Interviewer: The target is a bacterial polymerase nucleotidyl transferase domain-containing protein: MDSRADIIEQLKIFRKNLEKRIHVDRVIFFGSRVSGGPGGDSDIDLIVVSEDFAGKRFRHRPLGFYDYWTLEYPVDFLCYTTEEFDKLKDQVTIVRNAVDTGVEIS

The starting nanobody, numbered sequentially along its chain, is: EVQLVESGGGLVQAGGSLRLSCAASGSNFIILEIGWYRQAPGKQRVVVASIFFNGKIVYSNSVKGRFTISRDNAKNTVYLQMNSLKPEDTAVYYCWLLDEDMDFYWGQGTQVTVSS

The predicted pose of the binder on its target:
Amino acid sequence: MDSRADIIEQLKIFRKNLEKRIHVDRVIFFGSRVSGGPGGDSDIDLIVVSEDFAGKRFRHRPLGFYDYWTLEYPVDFLCYTTEEFDKLKDQVTIVRNAVDTGVEIS
Amino acid sequence: EVQLVESGGGLVQAGGSLRLSCAASGSNFIILEIGWYRQAPGKQRVVVASIFFNGKIVYSNSVKGRFTISRDNAKNTVYLQMNSLKPEDTAVYYCWLLDEDMDFYWGQGTQVTVSS
């Protein structure tokens, strides 16, 4: 089982590869693997922020991202435009929870 | 367009329980996230709990272990089971919904009052 630091380093590589395809504003790693919640077998939860998601339905936005996914963990991608992210982070949503408790992947 | 109708609020003694319900109705919407926030008079809105479309649940630390959020997809209804209630839980509880088009909806709220 990889350490949290090892996972973060692998996520930085994922971000760099994703940046070859879209303009990435932010990537936030959050959820149980960051906060120490229930079970060590939980999915990796990622918020990805990009203007390139504009005009796409939410569930279609991560299409093709799995081509860059090399980590040995399942992942949930929550993909927002910058405008959507800015609105939602100030409201009582999963996005605000992720901003408050998550780790920025630079 | 979506309407949210909350019910189940009321007056209860400390240590007691209430179950809130929120029914979502309308046409042409797909729920991404649905949940509850609360607001006491003169205080900021506080997240309580939510369910994301993939089944992931988030609780605020102040209610974890006491409140349980659940969803009945067949009825487009979300519930909040509130146990071991404390006077600090007194607030108006609002149901809220985020749909796939990123439109945010909220209900009119239901008052919960916990007496000591």
């Amino acid at each position: 089982m990889d350490s949290r630091a090892d996972i973060i380093e692998q996520l930085k590589i994922f971000r760099k590869n994703l940046e070859k395809r879209i303009h990435v504003d932010r990537v936030i790693f959050f959820g149980s693997r960051v906060s120490g919640g229930p079970g060590g077998d939980s999915d990796i939860d990622l918020i990805v922020v990009s203007e390139d998601f504009a005009g796409k339905r939410f569930r279609h936005r991560p299409l093709g991202f799995y081509d860059y996914w090399t980590l040995e963990y399942p992942v949930d991608f929550l993909c927002y435009t910058t405008e959507e992210f800015d609105k939602l982070k100030d409201q009582v949503t999963i996005v605000r929870n992720a901003v408050d408790t998550g780790v920025e992947i630079s | 367009e979506v309407q949210l109708v909350e019910s189940g609020g009321g007056l209860v003694q400390a240590g007691g329980s209430l179950r809130l319900s929120c029914a979502a109705s309308g046409s042409n919407f797909i729920i991404l996230e649905i949940g509850w926030y609360r607001q006491a008079p003169g205080k900021q809105r506080v997240v309580v709990a939510s369910i994301f479309f993939n089944g992931k649940i988030v609780y605020s630390n102040s209610v974890k272990g006491r409140f349980t959020i659940s969803r009945d997809n067949a009825k487009n209804t979300v519930y909040l089971q509130m146990n071991s209630l404390k006077p600090e839980d007194t607030a108006v509880y609002y149901c809220w919904l985020l749909d796939e088009d990123m439109d945010f909806y909220w209900g009119q709220g239901t008052q919960v009052t916990v007496s000591s």

Designer: All structures and outcomes here are computed predictions, and none comes from an experiment.

Interviewer: The first mutant is p.Glu33Thr/p.Val58Ser. In the starting template, Glu33 in CDR1 lies against target Thr93 and hydrogen-bonds to the Ile94 backbone, while Val58 in CDR2 touches target Asn97. What happens?

Designer: It is expected to be a much weaker binder, with no reliable placement on the target. Threonine may fall short of that backbone, and serine offers less nonpolar surface, but their effects can't be separated.

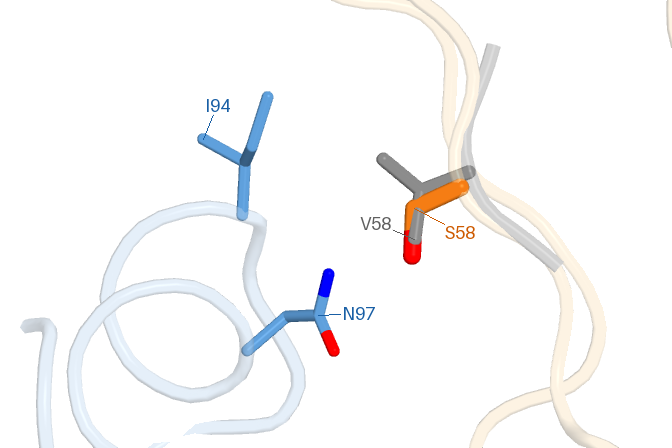
The binder's p.Val58Ser near Ile94 and Asn97, with the old side chain gray, the new one orange and target residues blue. The close-ups each come from a single predicted structure, whose polar contacts are dashed; the discussion ignores those that don't recur across predictions.

Interviewer: What about p.Phe53Trp? This CDR2 phenylalanine rests on target Phe58 and Arg59.

Designer: That is predicted to be harmless but no improvement, so the template stays. Tryptophan keeps Arg59 and leaves Phe58. Elsewhere, binder Phe104 reaches target Thr93, while binder Asp101 loses its salt bridge to target Arg57. The gains and losses may cancel.

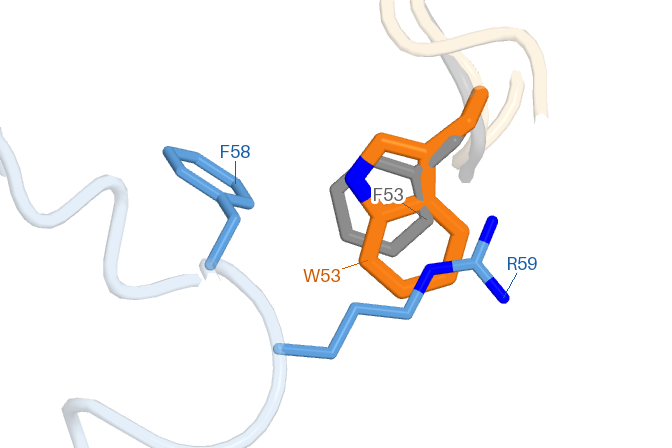
The p.Phe53Trp site with target Phe58 and Arg59.

Interviewer: In CDR1, Leu32 also leans on target Phe58. How does p.Leu32Phe fare?

Designer: It is predicted to be harmful, and the model can't settle on a binding arrangement. Aromatic rings often pair well, but a broad, rigid ring may not fit this space.

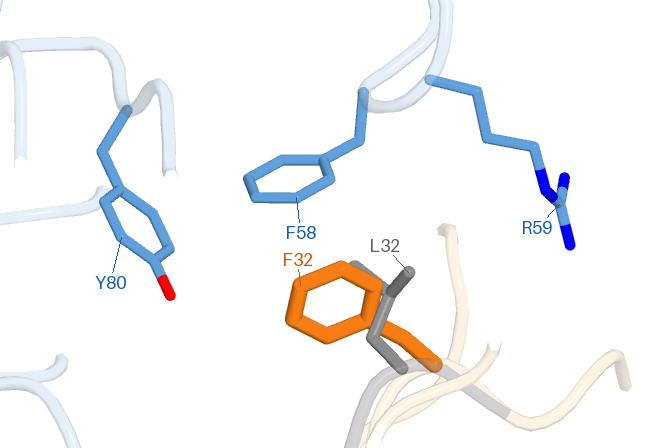
A view of p.Leu32Phe beside target Phe58, Arg59 and Tyr80.

Interviewer: Next is p.Glu33Tyr/p.Lys56His. Glu33 meets target Thr93 and Ile94, and Lys56 in CDR2 touches target Ile94 and forms a salt bridge with Asp45.

Designer: A much weaker binder is expected, with no dependable docking. Histidine is shorter than lysine and mostly uncharged, so probably a poor partner for aspartate. The bulky tyrosine could also be responsible.

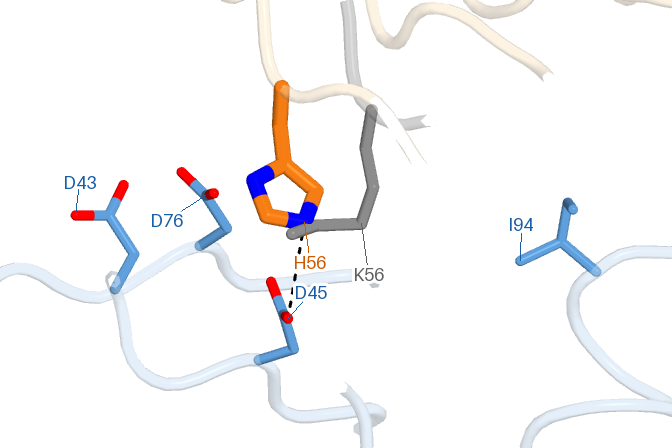
The p.Lys56His site with target Asp43, Asp45, Asp76 and Ile94.

Interviewer: And p.Asn54Ser, where the CDR2 asparagine only grazes target Asp76?

Designer: This is predicted to be neutral, and the template is unchanged. Serine brushes Asp76 just as lightly, and binder Phe104 settles against target Gln91. Position 54 seems to contribute little in this arrangement.

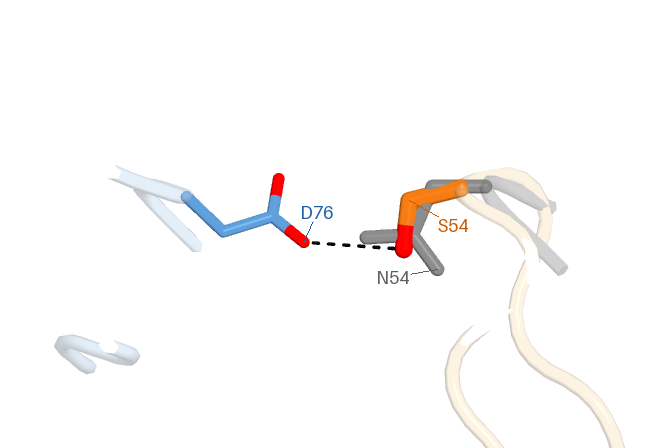
A close-up of p.Asn54Ser and target Asp76.

Interviewer: Now p.Phe53Glu/p.Met102Val/p.Phe104Met. Phe53 sits on target Phe58 and Arg59. In CDR3, Met102 contacts target Phe58, Tyr80 and Glu84, and Phe104 skims Gln91.

Designer: This is expected to be a stronger binder and becomes the template. The nanobody shifts, and Glu53 forms salt bridges with target Arg57 and Arg59, hydrogen-bonds to the Arg59 backbone and touches Phe58. Val102 lies against target Glu84, Lys87 and Leu88, its backbone bonding to Lys87, while Met104 rests on target Gln91.

Binder Asn54 now reaches target Arg59 and the Phe77 backbone, binder Val47 moves from target Val92 to Ile94, and binder Glu33 loses its contacts. An acid plausibly suits the arginines, though this mutant alone can't assign credit.

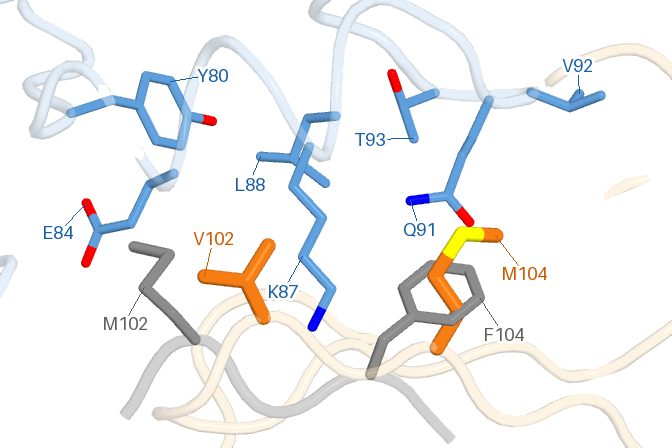
The p.Met102Val/p.Phe104Met sites with target Tyr80, Glu84, Lys87, Leu88 and Gln91.

Interviewer: What does p.Glu53Phe do on its own, restoring the ring where glutamate engages target Arg57, Phe58 and Arg59?

Designer: The reversal is predicted to be harmful. Phenylalanine keeps only Phe58, the nanobody moves, and binder Asn54 loses its hold. Binder Glu100 picks up target Arg57, apparently without compensating. This isolates Glu53 as useful in this template, probably through its charge and hydrogen bonding.

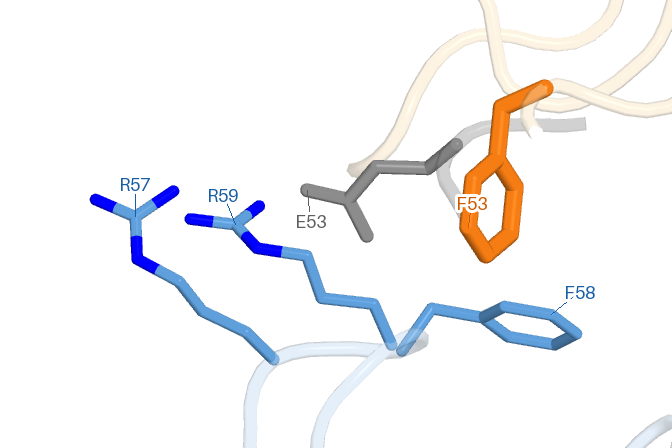
A view of p.Glu53Phe with target Arg57, Phe58 and Arg59.

Interviewer: Then comes p.Leu32Val/p.Phe52Ile. Leu32 touches target Phe58, and Phe52 in CDR2 spans target Phe58, Leu78 and Ile94.

Designer: It is expected to be a weaker binder. Val32 still meets Phe58, but Ile52 reaches only Leu78 and Ile94. The nanobody shifts, and its Glu53 parts from target Arg57. The smaller side chains may fill this hydrophobic patch less well.

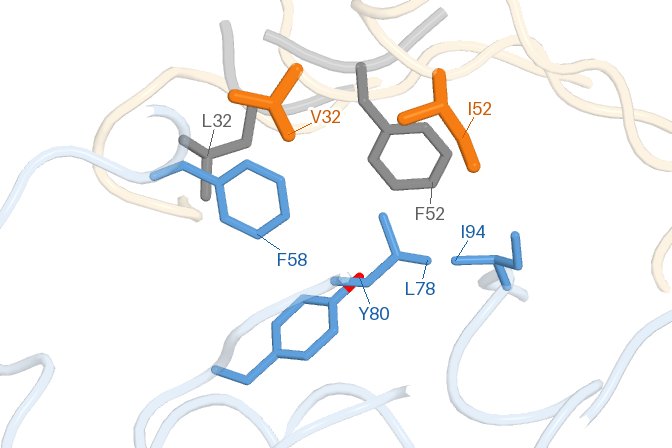
The p.Leu32Val/p.Phe52Ile sites with target Phe58, Leu78, Tyr80 and Ile94.

Interviewer: How about p.Leu32Met/p.Val58Ile? Leu32 is on target Phe58, and Val58 now sits against target Ile94.

Designer: The pair is predicted to be helpful and joins the template. Met32 keeps Phe58, while Ile58 holds Ile94 and also reaches target Phe30. Isoleucine's extra carbon may extend the packing, and flexible methionine may mold around the ring. Either could explain the gain.

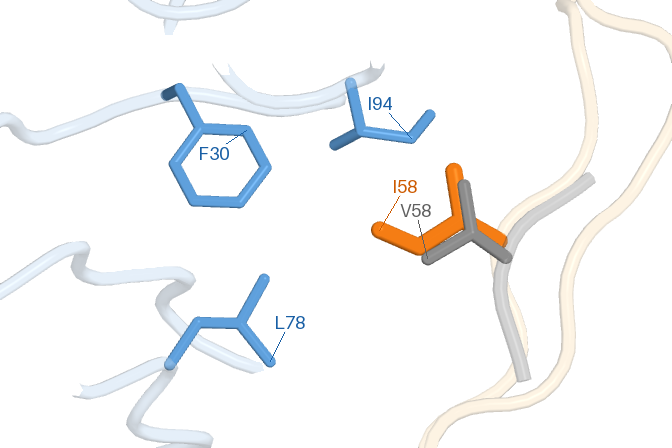
A close-up of p.Val58Ile with target Phe30, Leu78 and Ile94.

Interviewer: Take p.Phe52Tyr/p.Glu53Gly. Phe52 covers target Phe58, Leu78 and Ile94, and Glu53 pairs with target Arg57 and bonds to the Arg59 backbone.

Designer: Together they are predicted to be very harmful, leaving no trustworthy model of the complex. Glycine removes an acid that already appears useful, and tyrosine may push a hydroxyl into nonpolar surroundings.

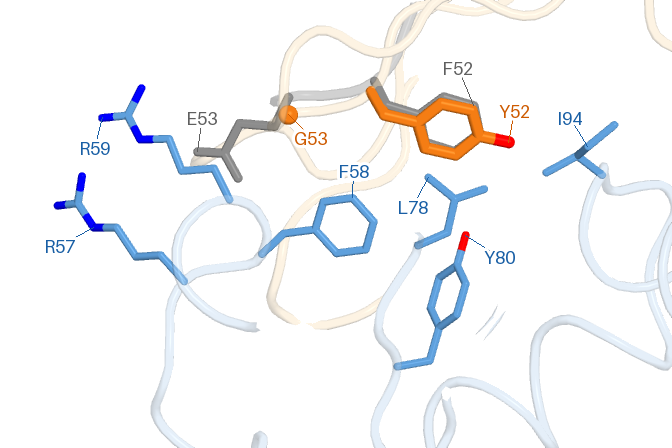
The p.Phe52Tyr/p.Glu53Gly sites with target Arg57, Phe58, Arg59, Leu78 and Ile94.

Interviewer: What of p.Ile30Thr/p.Met32Leu/p.Val102Met? Ile30 in CDR1 lies along target Arg57, Met32 on Phe58, and Val102 against Glu84, Lys87 and Leu88.

Designer: A weaker binder is expected. Thr30 makes no lasting contact, Leu32 keeps Phe58, and Met102 trades target Leu88 for Tyr80. Despite new contacts elsewhere, binder Glu53 loses target Arg57, and framework Tyr37 loses its bond to the target's Val92 backbone. Releasing Arg57 may be part of the cost.

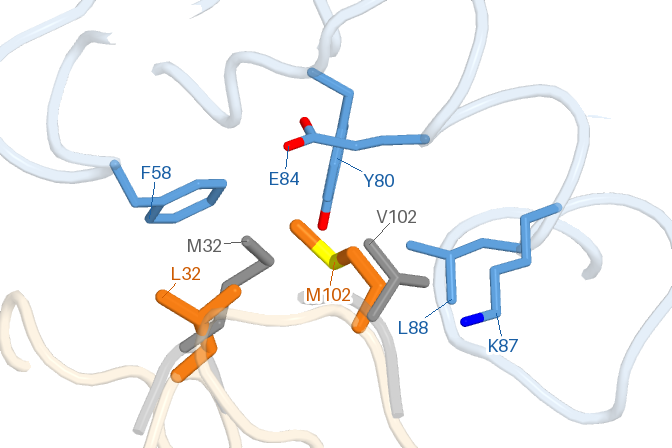
A view of p.Met32Leu/p.Val102Met with target Phe58, Tyr80, Glu84, Lys87 and Leu88.

Interviewer: Consider p.Glu53His/p.Lys56Gly/p.Leu98Gly. Glu53 engages the target's arginines, Lys56 bridges target Asp45 and Asp76, and Leu98 in CDR3 touches target Leu88.

Designer: This is expected to be a far weaker binder, and its position on the target is uncertain. Complementary charges and a hydrophobic side chain disappear together, and glycines may loosen the loops, so no single mutation can be blamed.

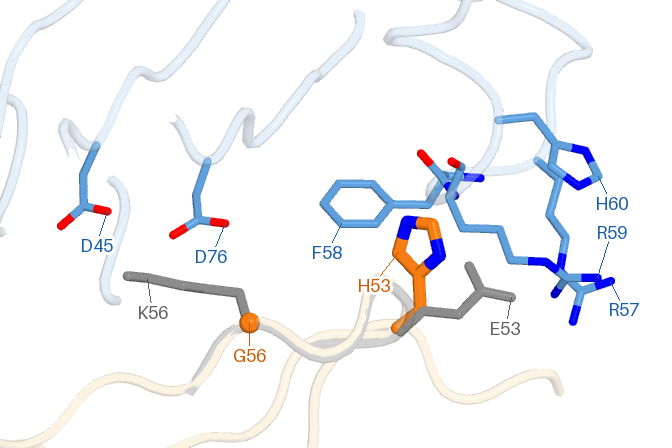
The p.Glu53His/p.Lys56Gly sites, laid onto the template's pose, with target Asp45, Arg57, Arg59 and Asp76.

Interviewer: And p.Asn54Gln? The asparagine touches target Arg59 and hydrogen-bonds to the Phe77 backbone.

Designer: That mutation is predicted to be helpful and is carried forward. Glutamine keeps those interactions and adds target Phe58. Its extra methylene probably supplies reach while preserving the amide. The earlier neutral serine came before the shift that drew this position into the interface.

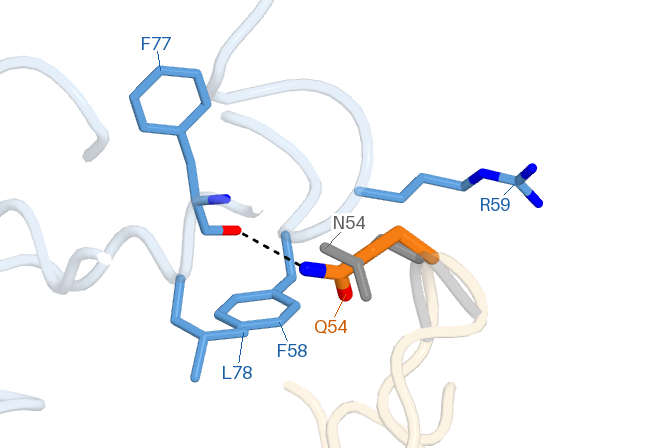
A close-up of p.Asn54Gln with target Phe58, Arg59, Phe77 and Leu78.

Interviewer: Next, p.Phe52Leu/p.Ile58Val/p.Asp103Val. Phe52 sits on target Phe58, Leu78 and Ile94, and Ile58 on Phe30 and Ile94. Asp103 in CDR3 forms a salt bridge with target Lys87.

Designer: The combination is predicted to be severely harmful, and no convincing complex emerges. Reduced hydrophobic packing and the missing charge could both matter. Every replacement of Phe52 so far accompanies a decline, but always alongside other mutations.

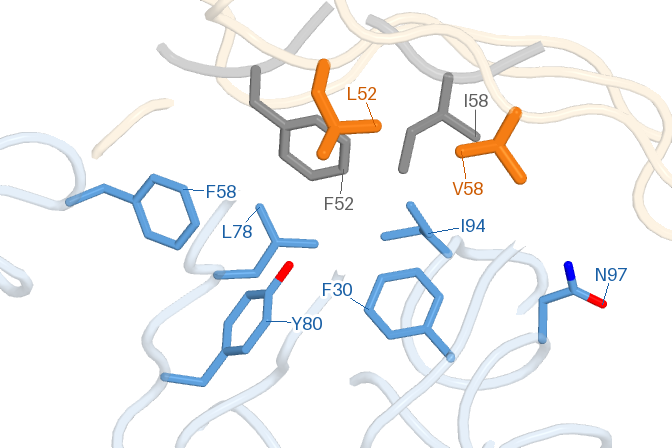
The p.Phe52Leu/p.Ile58Val sites with target Phe30, Phe58, Leu78 and Ile94.

Interviewer: What happens with p.Glu53Asp/p.Met104His? Glu53 contacts target Arg57 and Arg59, and Met104 lies on target Gln91.

Designer: It is expected to be a much weaker binder. Yet Asp53 forms salt bridges with both arginines and keeps the backbone bond, and His104 hydrogen-bonds to Gln91. Binder Glu100 gains target Arg57, while binder Val102 loses its backbone bond to target Lys87. These contacts don't explain so large a drop.

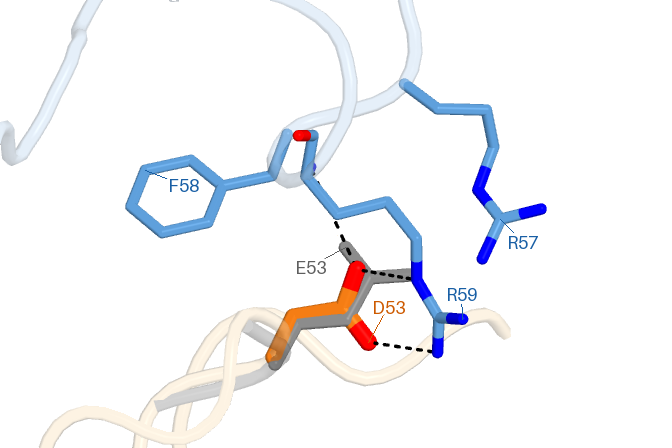
A view of p.Glu53Asp with target Arg57, Phe58 and Arg59.

Interviewer: Then p.Ser50Asp/p.Glu53Asp/p.Leu98Lys. Ser50 in CDR2 is just within reach of target Ile94, Glu53 holds the arginines, and Leu98 meets target Leu88.

Designer: These are predicted to be very harmful. The nanobody repositions, and neither new aspartate keeps a stable contact. Lys98 touches target Phe58 and hydrogen-bonds to Tyr80, while binder Phe52 and Gln54 come off that phenylalanine. Placing charges beside nonpolar target residues may drive the rearrangement.

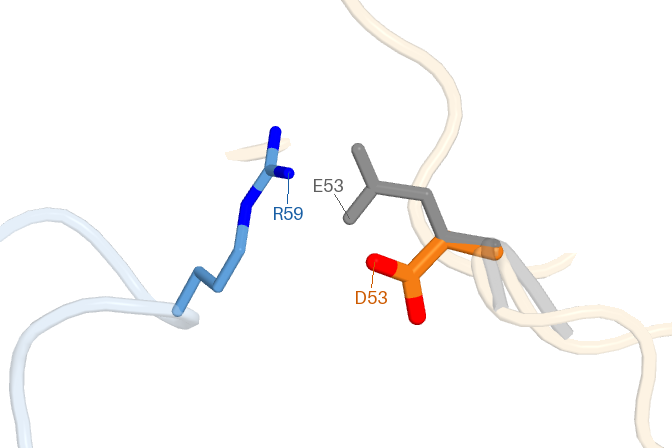
The p.Glu53Asp site near target Arg59, with the old binder laid onto the new pose.

Interviewer: And p.Met32Leu/p.Val102Met/p.Met104Phe? Met32 touches target Phe58, Val102 meets Glu84, Lys87 and Leu88, and Met104 rests on Gln91.

Designer: Restoring these starting residues is expected to give a far weaker binder. Leu32 keeps Phe58, Met102 retains Glu84, Leu88 and the bond to Lys87, and Phe104 spreads over target Leu88, Gln91 and Thr93. However, binder Ile30 and Glu53 no longer lie against target Arg57, and Glu53 loses its bond to the Arg59 backbone. A bulkier CDR3 may disturb the fit across the interface.

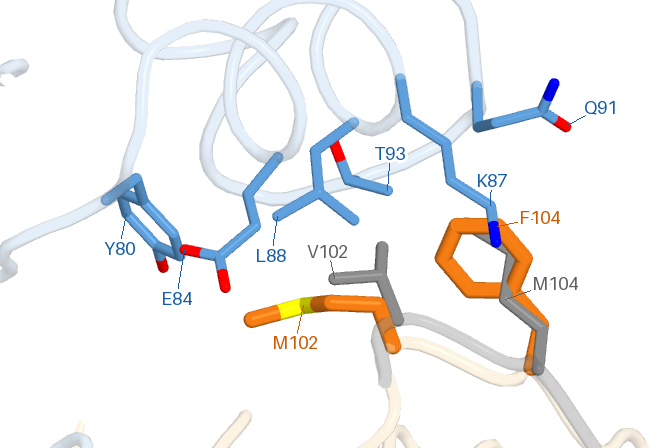
The p.Val102Met/p.Met104Phe sites with target Glu84, Lys87, Leu88, Gln91 and Thr93.

Interviewer: Which design comes out best overall?

Designer: The template carrying p.Leu32Met/p.Phe53Glu/p.Asn54Gln/p.Val58Ile/p.Met102Val/p.Phe104Met. It is expected to be a much stronger binder than the start, with moderate confidence in the modelled interface. Its sequence is: EVQLVESGGGLVQAGGSLRLSCAASGSNFIIMEIGWYRQAPGKQRVVVASIFEQGKIIYSNSVKGRFTISRDNAKNTVYLQMNSLKPEDTAVYYCWLLDEDVDMYWGQGTQVTVSS

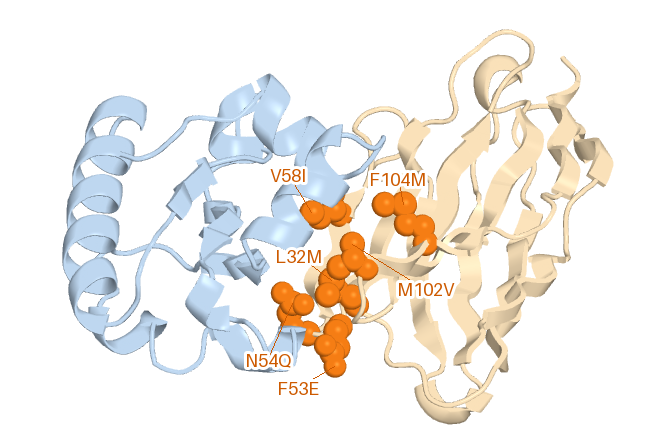
The whole final complex, with the target pale blue, the binder pale orange and side chains that differ from the start as orange spheres.

Interviewer: So what does this target want from a binder?

Designer: The predictions favor nonpolar cover for target Phe30, Phe58, Leu78 and Ile94, supplied by binder Met32, Phe52 and Ile58, with framework Val47 alongside. Around that patch they favor matched charges: binder Glu53 at target Arg57, Lys56 at Asp45 and Asp76, and Asp103 at Lys87. Binder Glu53, Gln54 and Tyr37 also hydrogen-bond to the target backbone, and Ile30 supports target Arg57. In CDR3, Leu98 and compact Val102 cover target Leu88, with flexible Met104 on target Gln91.

The clearest evidence supports glutamate at binder position 53, glutamine at 54 and avoiding phenylalanine at 32, since each is tested alone. More tentatively, the predictions argue against replacing Phe52, shortening Glu53, removing the charges at 56 and 103, adding charges at 50 and 98, or enlarging 102 and 104.